# Fitting a nanobody loop to the edge of a FeoA family protein

The exposed edge of a protein strand poses a two-part chemical problem. Its backbone offers hydrogen bonds, but water can satisfy those too, so a binder also has to fit the side chains around it. On this FeoA family protein, the strand from Val11 to Phe17 lies beside a helix carrying Arg19, Leu22 and Leu26, and a loop carrying Lys31 and Pro32. Greasy patches and charged groups are close neighbours.

Target sequence: MSLLESGASAVVESLSFSRDMLQRLLELGIKPGVRFNVVLKNSDFIIKLDENRIAIDKVLCNNIIVSLA

The binder is a nanobody of 124 residues.

Starting design: QVQLVESVGGLVQPGDSLRLSCAASGPTDGILLTAWFRQVPGKEREFVSHIDTGGSTDYADSVEGRFTISRDSAKRTVYLQMNTLAPEDTAAYYCAALSIYEDTEDRITLKLSWGQGTLVTVSS

Predicted structure:
């Protein structure tokens, strides 16, 4: 995920986290099969998922595996 | 890792029925749900149906009432019965399985695995 550029579209393929963190990501709608767009890439990743914008810590992005859409 | 093999699709006439199967192999105990997606060339892959471990099913509006998903747990196989097929159902159909497994520590992996896809053509 960290290799994506602003404006990229991707689909979540896998998530690897502690149980608590995984639950929080799922509650935000971040789950395998979900498509999202990268809005902005700075100290965090700002993604657009449906109509929502979500900020994801760059450290967390290392454990989110995606495929380009 | 979980491997999925779809049955051969086919060429059919409008109004016909066709049943697809998806056989799972490998570490299948962690599968939470199995789903069907389809893709028309040039369009995004779209959800068709899924069935979870408890037997609960869901369908896209476009196929509800015509398609039925079912599972034979003894054969590790999920089926998609497609009735009243129409030309708009022409697509590559993909089986997918959502798996959960625990790594050697407290980390949990939630992963989506895909089959190779199978073509269903409904002639006009």
């Amino acid at each position: 995920m960290s290799l994506l550029e602003s404006g990229a579209s991707a689909v979540v393929e896998s998530l690897s986290f502690s149980r608590d963190m995984l639950q929080r990501l799922l509650e935000l709608g971040i789950k395998p099969g979900v498509r999202f767009n990268v809005v902005l890439k700075n100290s965090d990743f700002i993604i657009k998922l449906d109509e929502n914008r979500i900020a994801i810590d760059k450290v967390l992005c290392n454990n989110i595996i995606v495929s380009l859409a | 890792q979980v491997q999925l093999v779809e049955s051969v699709g086919g060429l059919v006439q409008p109004g016909d029925s066709l049943r697809l199967s998806c056989a799972a192999s490998g570490p299948t105990d962690g599968i939470l749900l199995t789903a069907w997606f389809r893709q028309v060339p040039g369009k995004e892959r779209e959800f068709v149906s899924h069935i979870d471990t408890g037997g609960s099913t869901d369908y896209a509006d476009s196929v509800e009432g015509r398609f039925t998903i079912s599972r034979d747990s003894a054969k590790r196989t999920v089926y998609l019965q497609m009735n009243t097929l129409a030309p708009e159902d022409t697509a590559a159909y993909y089986c997918a399985a959502l798996s959960i497994y625990e790594d050697t520590e407290d980390r949990i992996t939630l992963k989506l695995s895909w089959g190779q896809g199978t073509l269903v053509t409904v002639s006009s």

Residues are numbered sequentially along each chain, without an antibody numbering scheme. The structures and outcomes here are all computed, and none is measured.

In the starting design, the nanobody's CDR3 loop runs along the target strand. Its Ile108, Leu110 and Leu112 form backbone hydrogen bonds with the target's Phe17, Leu15 and Glu13, respectively, while framework residue Glu44 makes a salt bridge with the target's Arg35. Every edit below is in CDR3. Each variant is made from, and compared with, the baseline, meaning the best design so far.

## I108V

Problem: The binder's Ile108 rests against Arg19 and Leu22 of the target helix. What happens when valine removes one carbon?

Solution: The variant ranks about the same, and the baseline stays. Val108 keeps the backbone bond and the Arg19 contact but no longer reaches Leu22, while the binder's Glu102 gains a salt bridge with Arg19. The loss and gain may offset each other.

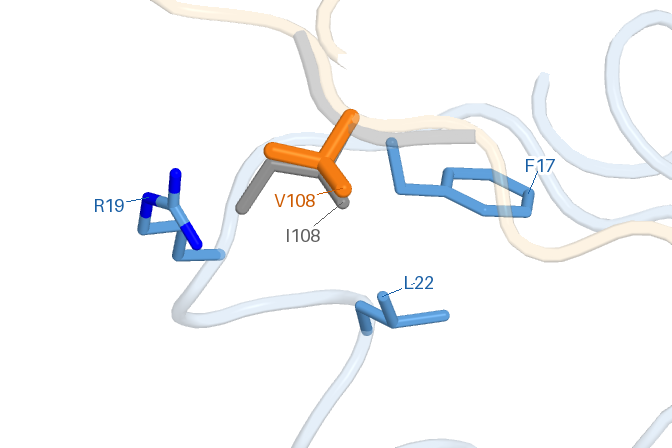
I108V beside the target's Phe17, Arg19 and Leu22, with the old side chain gray, the new one orange and target residues blue. In every panel, a dashed line is a polar contact in that particular model; the text counts only contacts that most of the models share.

## L98A/R107G

Problem: The binder's Leu98 touches the target's Pro32, and Arg107 lies against its Ser16 and Phe17. How does the loop respond to alanine and glycine in their places?

Solution: This is a far poorer predicted binder, with no reliable docked structure, so it is dropped. Both edits remove packing surface, and glycine may also loosen the loop. Their shares of the damage cannot be separated.

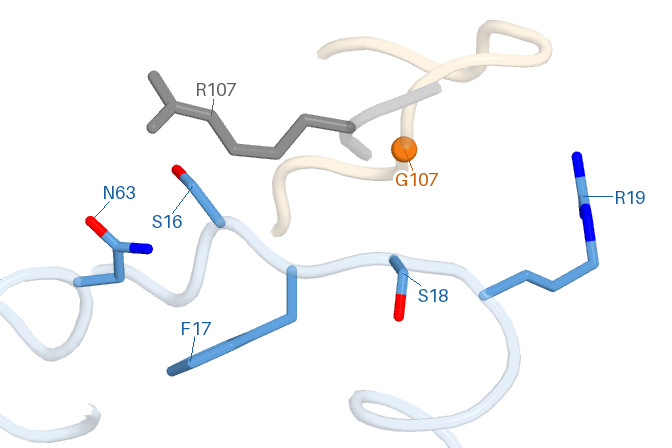
R107G with the target's Ser16, Phe17, Ser18, Arg19 and Asn63.

## R107S/L110S

Problem: Arg107 covers the target's Ser16 and Phe17, while Leu110 contacts its Leu26 and Pro32. What do two serines do here?

Solution: The modelled interface deteriorates sharply, leaving no dependable pose, and the baseline stands. A small hydroxyl side chain at 110 would leave a nonpolar patch uncovered, which is a plausible cause, though R107S may contribute.

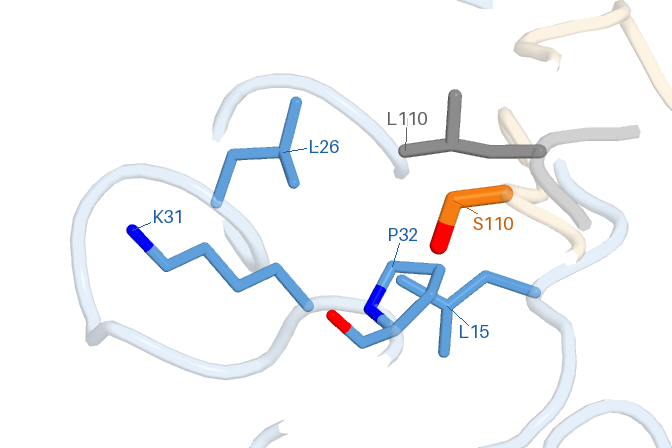
L110S laid onto the earlier design's pose, near the target's Leu15, Leu26, Lys31 and Pro32.

## L112I

Problem: The binder's Leu112 leans on the target's Pro32. Does it matter if the side chain branches one carbon closer to the backbone?

Solution: L112I is predicted to improve binding and becomes the baseline. Ile112 retains the backbone bond to Glu13 and the Pro32 contact, and now packs against Glu13 as well. Isoleucine's preference for strand geometry may add to this closer fit.

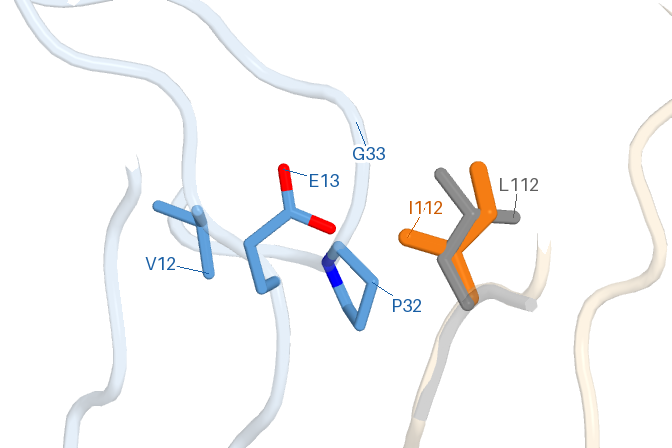
L112I among the target's Val12, Glu13, Pro32 and Gly33.

## I112V

Problem: Ile112 now touches the target's Glu13 and Pro32. What does valine, similarly branched but shorter, do in its place?

Solution: The variant ranks worse, so Ile112 stays. Val112 touches the same residues, although the binder's Arg107 loses contact with the target's Ser16. Branching alone is evidently not enough, and isoleucine's extra carbon probably fills the space better.

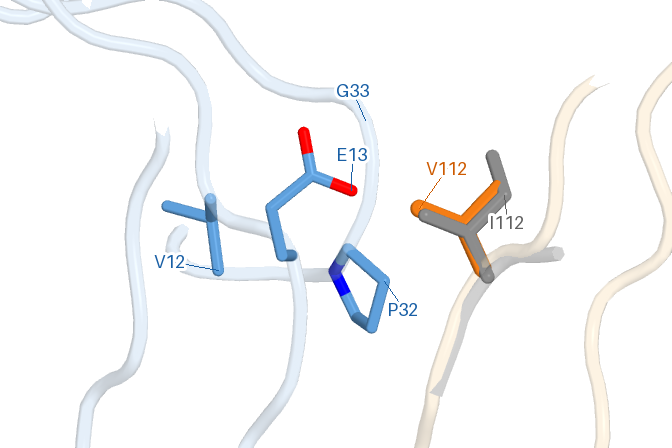
I112V with the target's Val12, Glu13, Pro32 and Gly33.

## L98R/E102D

Problem: The binder's Leu98 sits against the target's Pro32, whereas Glu102 has no lasting contact. What comes of making the first an arginine and shortening the second to aspartate?

Solution: Predicted binding is essentially unchanged, and neither edit is kept. Arg98 packs against the target's Lys31 and Pro32 and hydrogen bonds to the Pro32 backbone, and Ile112 gains a contact with Gly33. Asp102 remains unengaged. Arginine also brings a positive charge close to Lys31, which may cancel the gains.

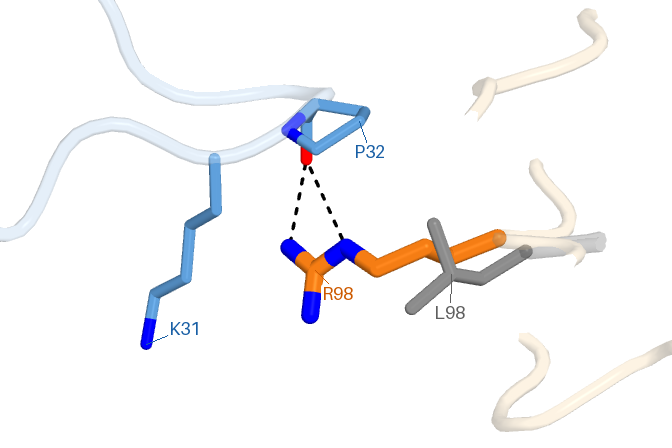
L98R next to the target's Lys31 and Pro32.

## T109H

Problem: The binder's Thr109 hydrogen bonds to Ser16 on the target strand. How does histidine, another hydrogen bonding residue, compare?

Solution: T109H is predicted to impair binding severely and is set aside, with no trustworthy pose to inspect. As a lone edit, it shows that this position is sensitive. The ring probably cannot reproduce the short reach of threonine's hydroxyl, and threonine's strand preference is lost too.

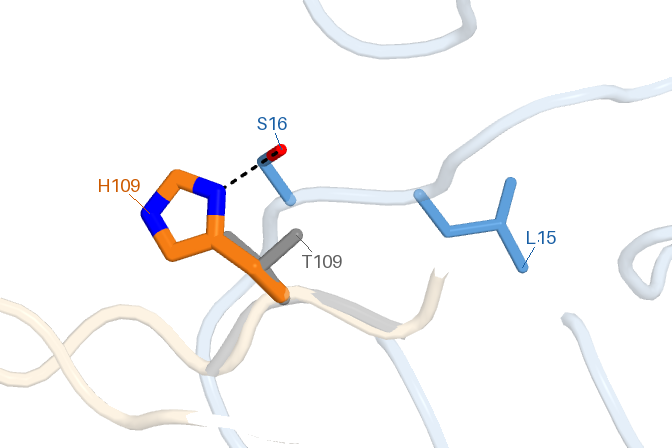
T109H beside the target's Leu15 and Ser16.

## L98M/L110F

Problem: Leu98 contacts the target's Pro32, and Leu110 in this baseline touches its Leu22, Leu26 and Pro32. What is the effect of methionine at 98 and phenylalanine at 110?

Solution: The result is a poorer predicted binder, and the baseline holds. Both new residues keep their predecessors' partners, so the contacts do not explain the decline. A rigid ring may fit awkwardly at 110, but Met98 could also be responsible.

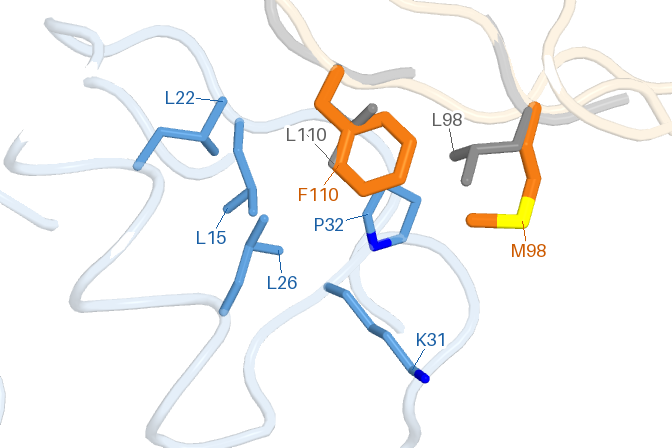
L98M/L110F with the target's Leu15, Leu22, Leu26, Lys31 and Pro32.

## L98R/L110M

Problem: The same two leucines flank the target's Pro32, with Leu110 also reaching Leu22 and Leu26. How do arginine at 98 and methionine at 110 fare?

Solution: The modelled interface improves, and both edits enter the baseline. Arg98 packs against Lys31 and Pro32 and bonds to the Pro32 backbone, Met110 keeps leucine's contacts, and Ile112 picks up the target's Gly33. Flexible methionine may settle more comfortably into the nonpolar patch. L98R brought no gain alongside E102D, which points toward Met110 or the combination, but neither edit is tested alone.

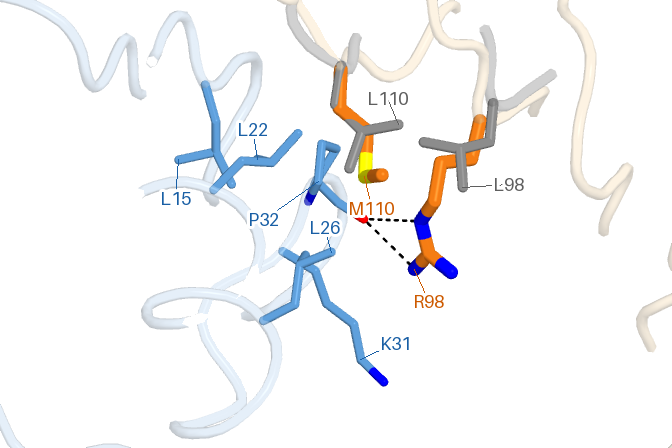
L98R/L110M with the target's Leu15, Leu22, Leu26, Lys31 and Pro32.

## I112T

Problem: Ile112 contacts the target's Glu13, Pro32 and Gly33. What happens with threonine, which shares its branching but carries a hydroxyl?

Solution: The variant ranks far worse and finds no convincing pose, so isoleucine remains. Threonine is close to valine in size, yet the drop is larger than valine's on the earlier baseline. This suggests that nonpolar character matters here as well as length.

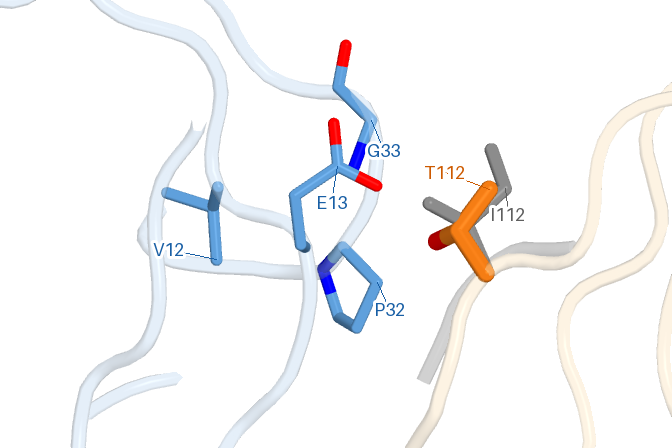
I112T laid onto the earlier design's pose, near the target's Val12, Glu13, Pro32 and Gly33.

## D103Y/M110Y

Problem: The binder's Asp103 only grazes the target's Ser16, while Met110 nestles among its Leu22, Leu26 and Pro32. What does a tyrosine at each position do?

Solution: Predicted binding falls steeply, no pose can be trusted, and the pair is discarded. Tyr110 would push a bulky ring and a hydroxyl into a greasy patch. That fits the decline in the phenylalanine variant, though Tyr103 could also disturb the loop.

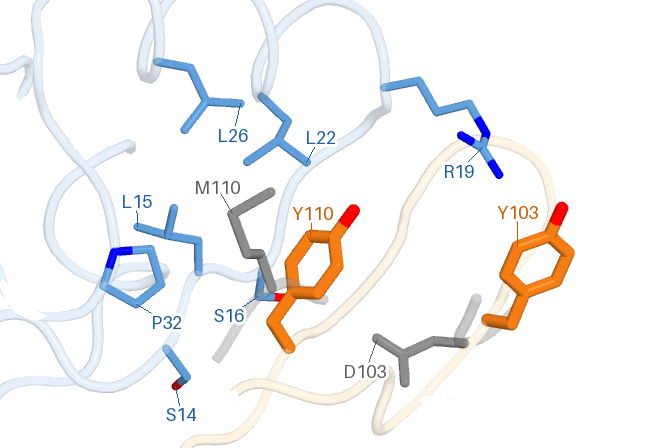
D103Y/M110Y with the target's Ser14 to Ser16, Arg19, Leu22, Leu26 and Pro32.

## R98Y/E102L

Problem: Arg98 packs against the target's Lys31 and Pro32 and bonds to the latter's backbone, while Glu102 just brushes Arg19. What follows from replacing these charges with tyrosine and leucine?

Solution: This is a much poorer predicted binder, without a settled pose, and the baseline is retained. Losing the arginine's hydrogen bond cannot be the whole story, since leucine served at 98 without it. Tyrosine's bulk or the loss of an acid near Arg19 may matter.

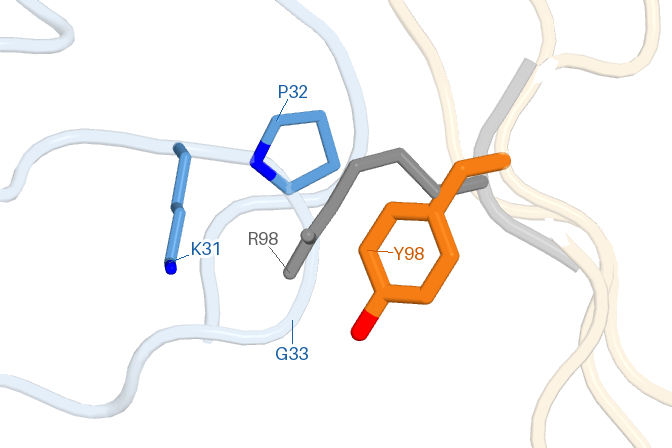
R98Y near the target's Lys31, Pro32 and Gly33.

## D103L/I112W

Problem: Asp103 makes only glancing contact with the target's Ser16, and Ile112 fits against its Glu13, Pro32 and Gly33. What do the larger, nonpolar leucine and tryptophan do there?

Solution: The modelled interface deteriorates badly, with no credible pose, so neither edit is adopted. Tryptophan may be too large to let the backbones pair at Glu13. However, both variants that replace Asp103 fare badly, so that residue might help shape the loop.

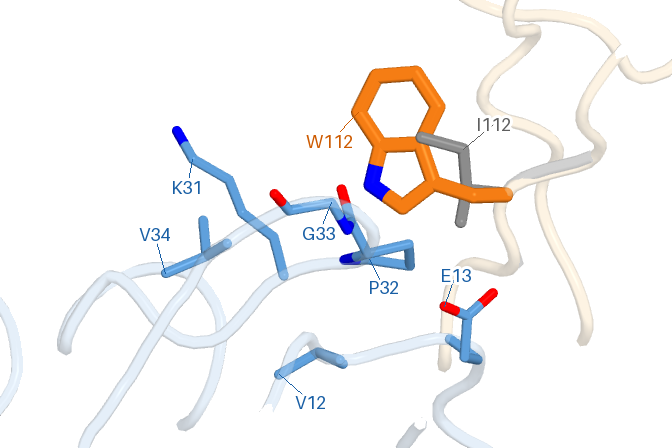
I112W laid onto the earlier design's pose, beside the target's Val12, Glu13 and Lys31 to Val34.

## D106E/I112E

Problem: The binder's Asp106 skims the target's Phe17 and Ser18, while Ile112 pairs with Glu13 and touches Pro32 and Gly33. What happens when both become glutamate?

Solution: The variant ranks about level with the baseline, which stays. The nanobody, however, docks differently. Glu106 touches the target's Ala55, while Glu112 makes a backbone hydrogen bond with Asp57 and packs against Val59 and Leu60. An acid beside Glu13 may disfavor the original arrangement, so the tie is no evidence that the original site accepts glutamate.

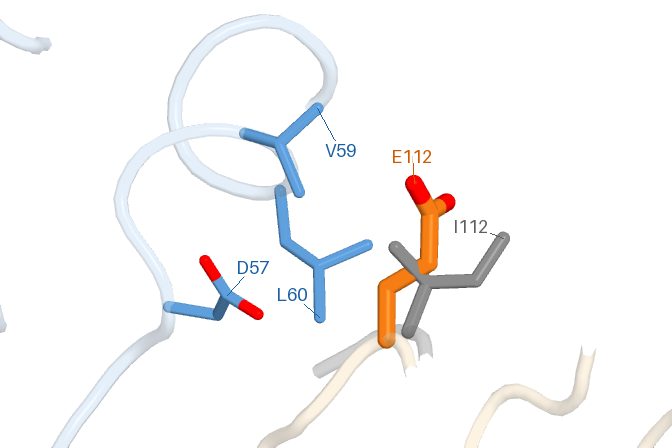
I112E with the old binder laid onto the new pose, near the target's Asp57, Val59 and Leu60.

## R107T/K111F

Problem: Arg107 now touches the target's Ser16 and hydrogen bonds to its Asn63, and Lys111 lies over Ser14. How do threonine at 107 and phenylalanine at 111 compare?

Solution: The variant is a better predicted binder and takes over as the baseline. Thr107 keeps the Ser16 contact and Phe111 covers Ser14, while the Asn63 bond and Ile112's contact with Gly33 disappear. The contacts therefore do not account for the gain. Both new residues favor strands and may steady the paired segment, but neither can be credited alone.

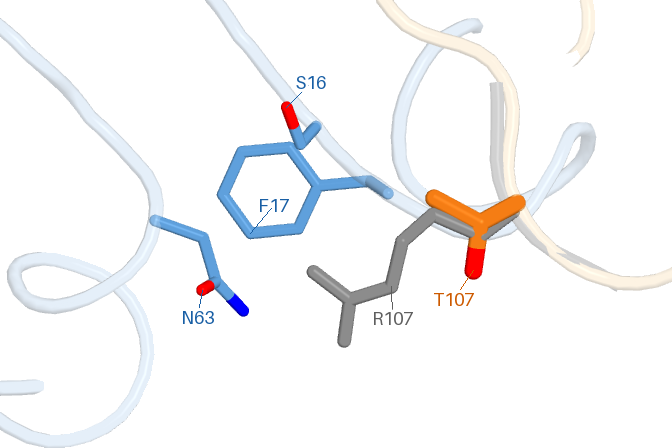
R107T with the target's Ser16, Phe17 and Asn63.

## I108V

Problem: Ile108 still rests on the target's Arg19 and Leu22. What does valine do now that the surrounding loop has changed?

Solution: Again there is no clear change in predicted binding, and Ile108 stays. This time Val108 keeps both contacts, and the salt bridge between the binder's Glu102 and Arg19 reappears. The position seems to tolerate either branched residue.

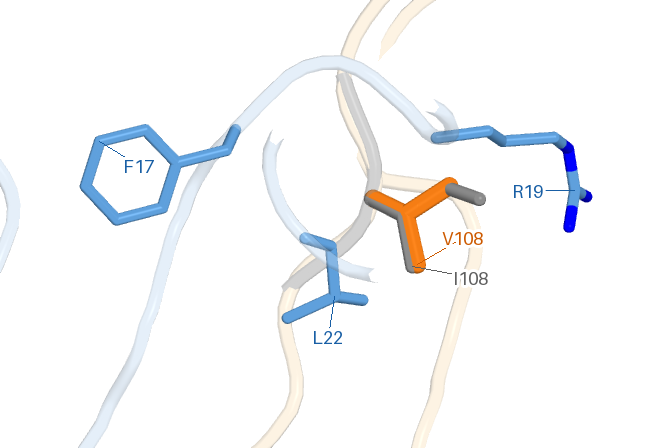
I108V beside the target's Phe17, Arg19 and Leu22.

## I108F/M110Q

Problem: Ile108 touches the target's Arg19 and Leu22, and Met110 spans its Leu22, Leu26 and Pro32. What is the effect of phenylalanine at 108 and glutamine at 110?

Solution: The pair is predicted to impair binding greatly and is not kept. Both backbone bonds survive, but Phe108 loses Leu22 and Gln110 loses Leu26. Arg98's bond to Pro32 and Thr107's contact with Ser16 vanish too. A bulky ring and a polar amide probably suit the helix's leucines poorly, though their effects cannot be separated.

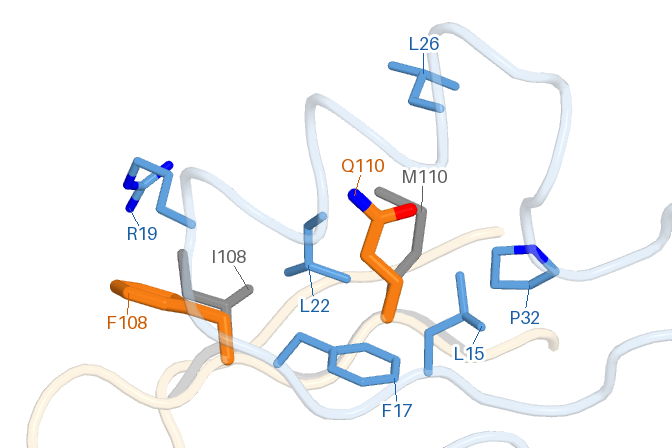
I108F/M110Q with the target's Leu15, Phe17, Arg19, Leu22, Leu26 and Pro32.

## What this target wants

The best design carries L98R/R107T/L110M/K111F/L112I. It ranks far better than the start, although its predicted interface is only moderately confident.

Final design: QVQLVESVGGLVQPGDSLRLSCAASGPTDGILLTAWFRQVPGKEREFVSHIDTGGSTDYADSVEGRFTISRDSAKRTVYLQMNTLAPEDTAAYYCAARSIYEDTEDTITMFISWGQGTLVTVSS

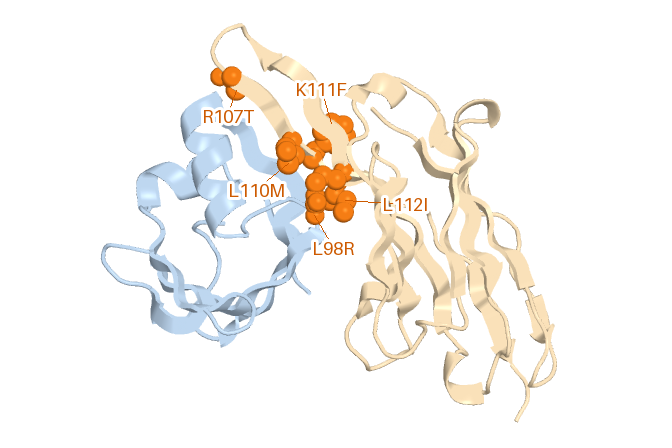
The final complex, with the target pale blue, the binder pale orange and side chains that differ from the start shown as orange spheres.

The predictions favor a CDR3 that pairs with the target strand through backbone bonds from positions 108, 110 and 112 to Phe17, Leu15 and Glu13. Those three positions prefer medium-sized nonpolar side chains: isoleucine or valine at 108 against the helix, methionine or leucine at 110 among Leu22, Leu26 and Pro32, and isoleucine at 112 against Glu13 and Pro32.

Around this core, the models favor keeping Thr109 for its bond to the target's Ser16, with Thr107 and Phe111 together covering Ser16 and Ser14. Arg98, paired with Met110, reaches the Pro32 backbone despite the like charge of nearby Lys31. Framework Glu44 retains its salt bridge to Arg35, though no variant tests it.

The predictions argue against histidine at 109, valine or threonine at 112, and aromatic or polar side chains at the three core positions, with the caution that much of this last evidence comes from paired edits.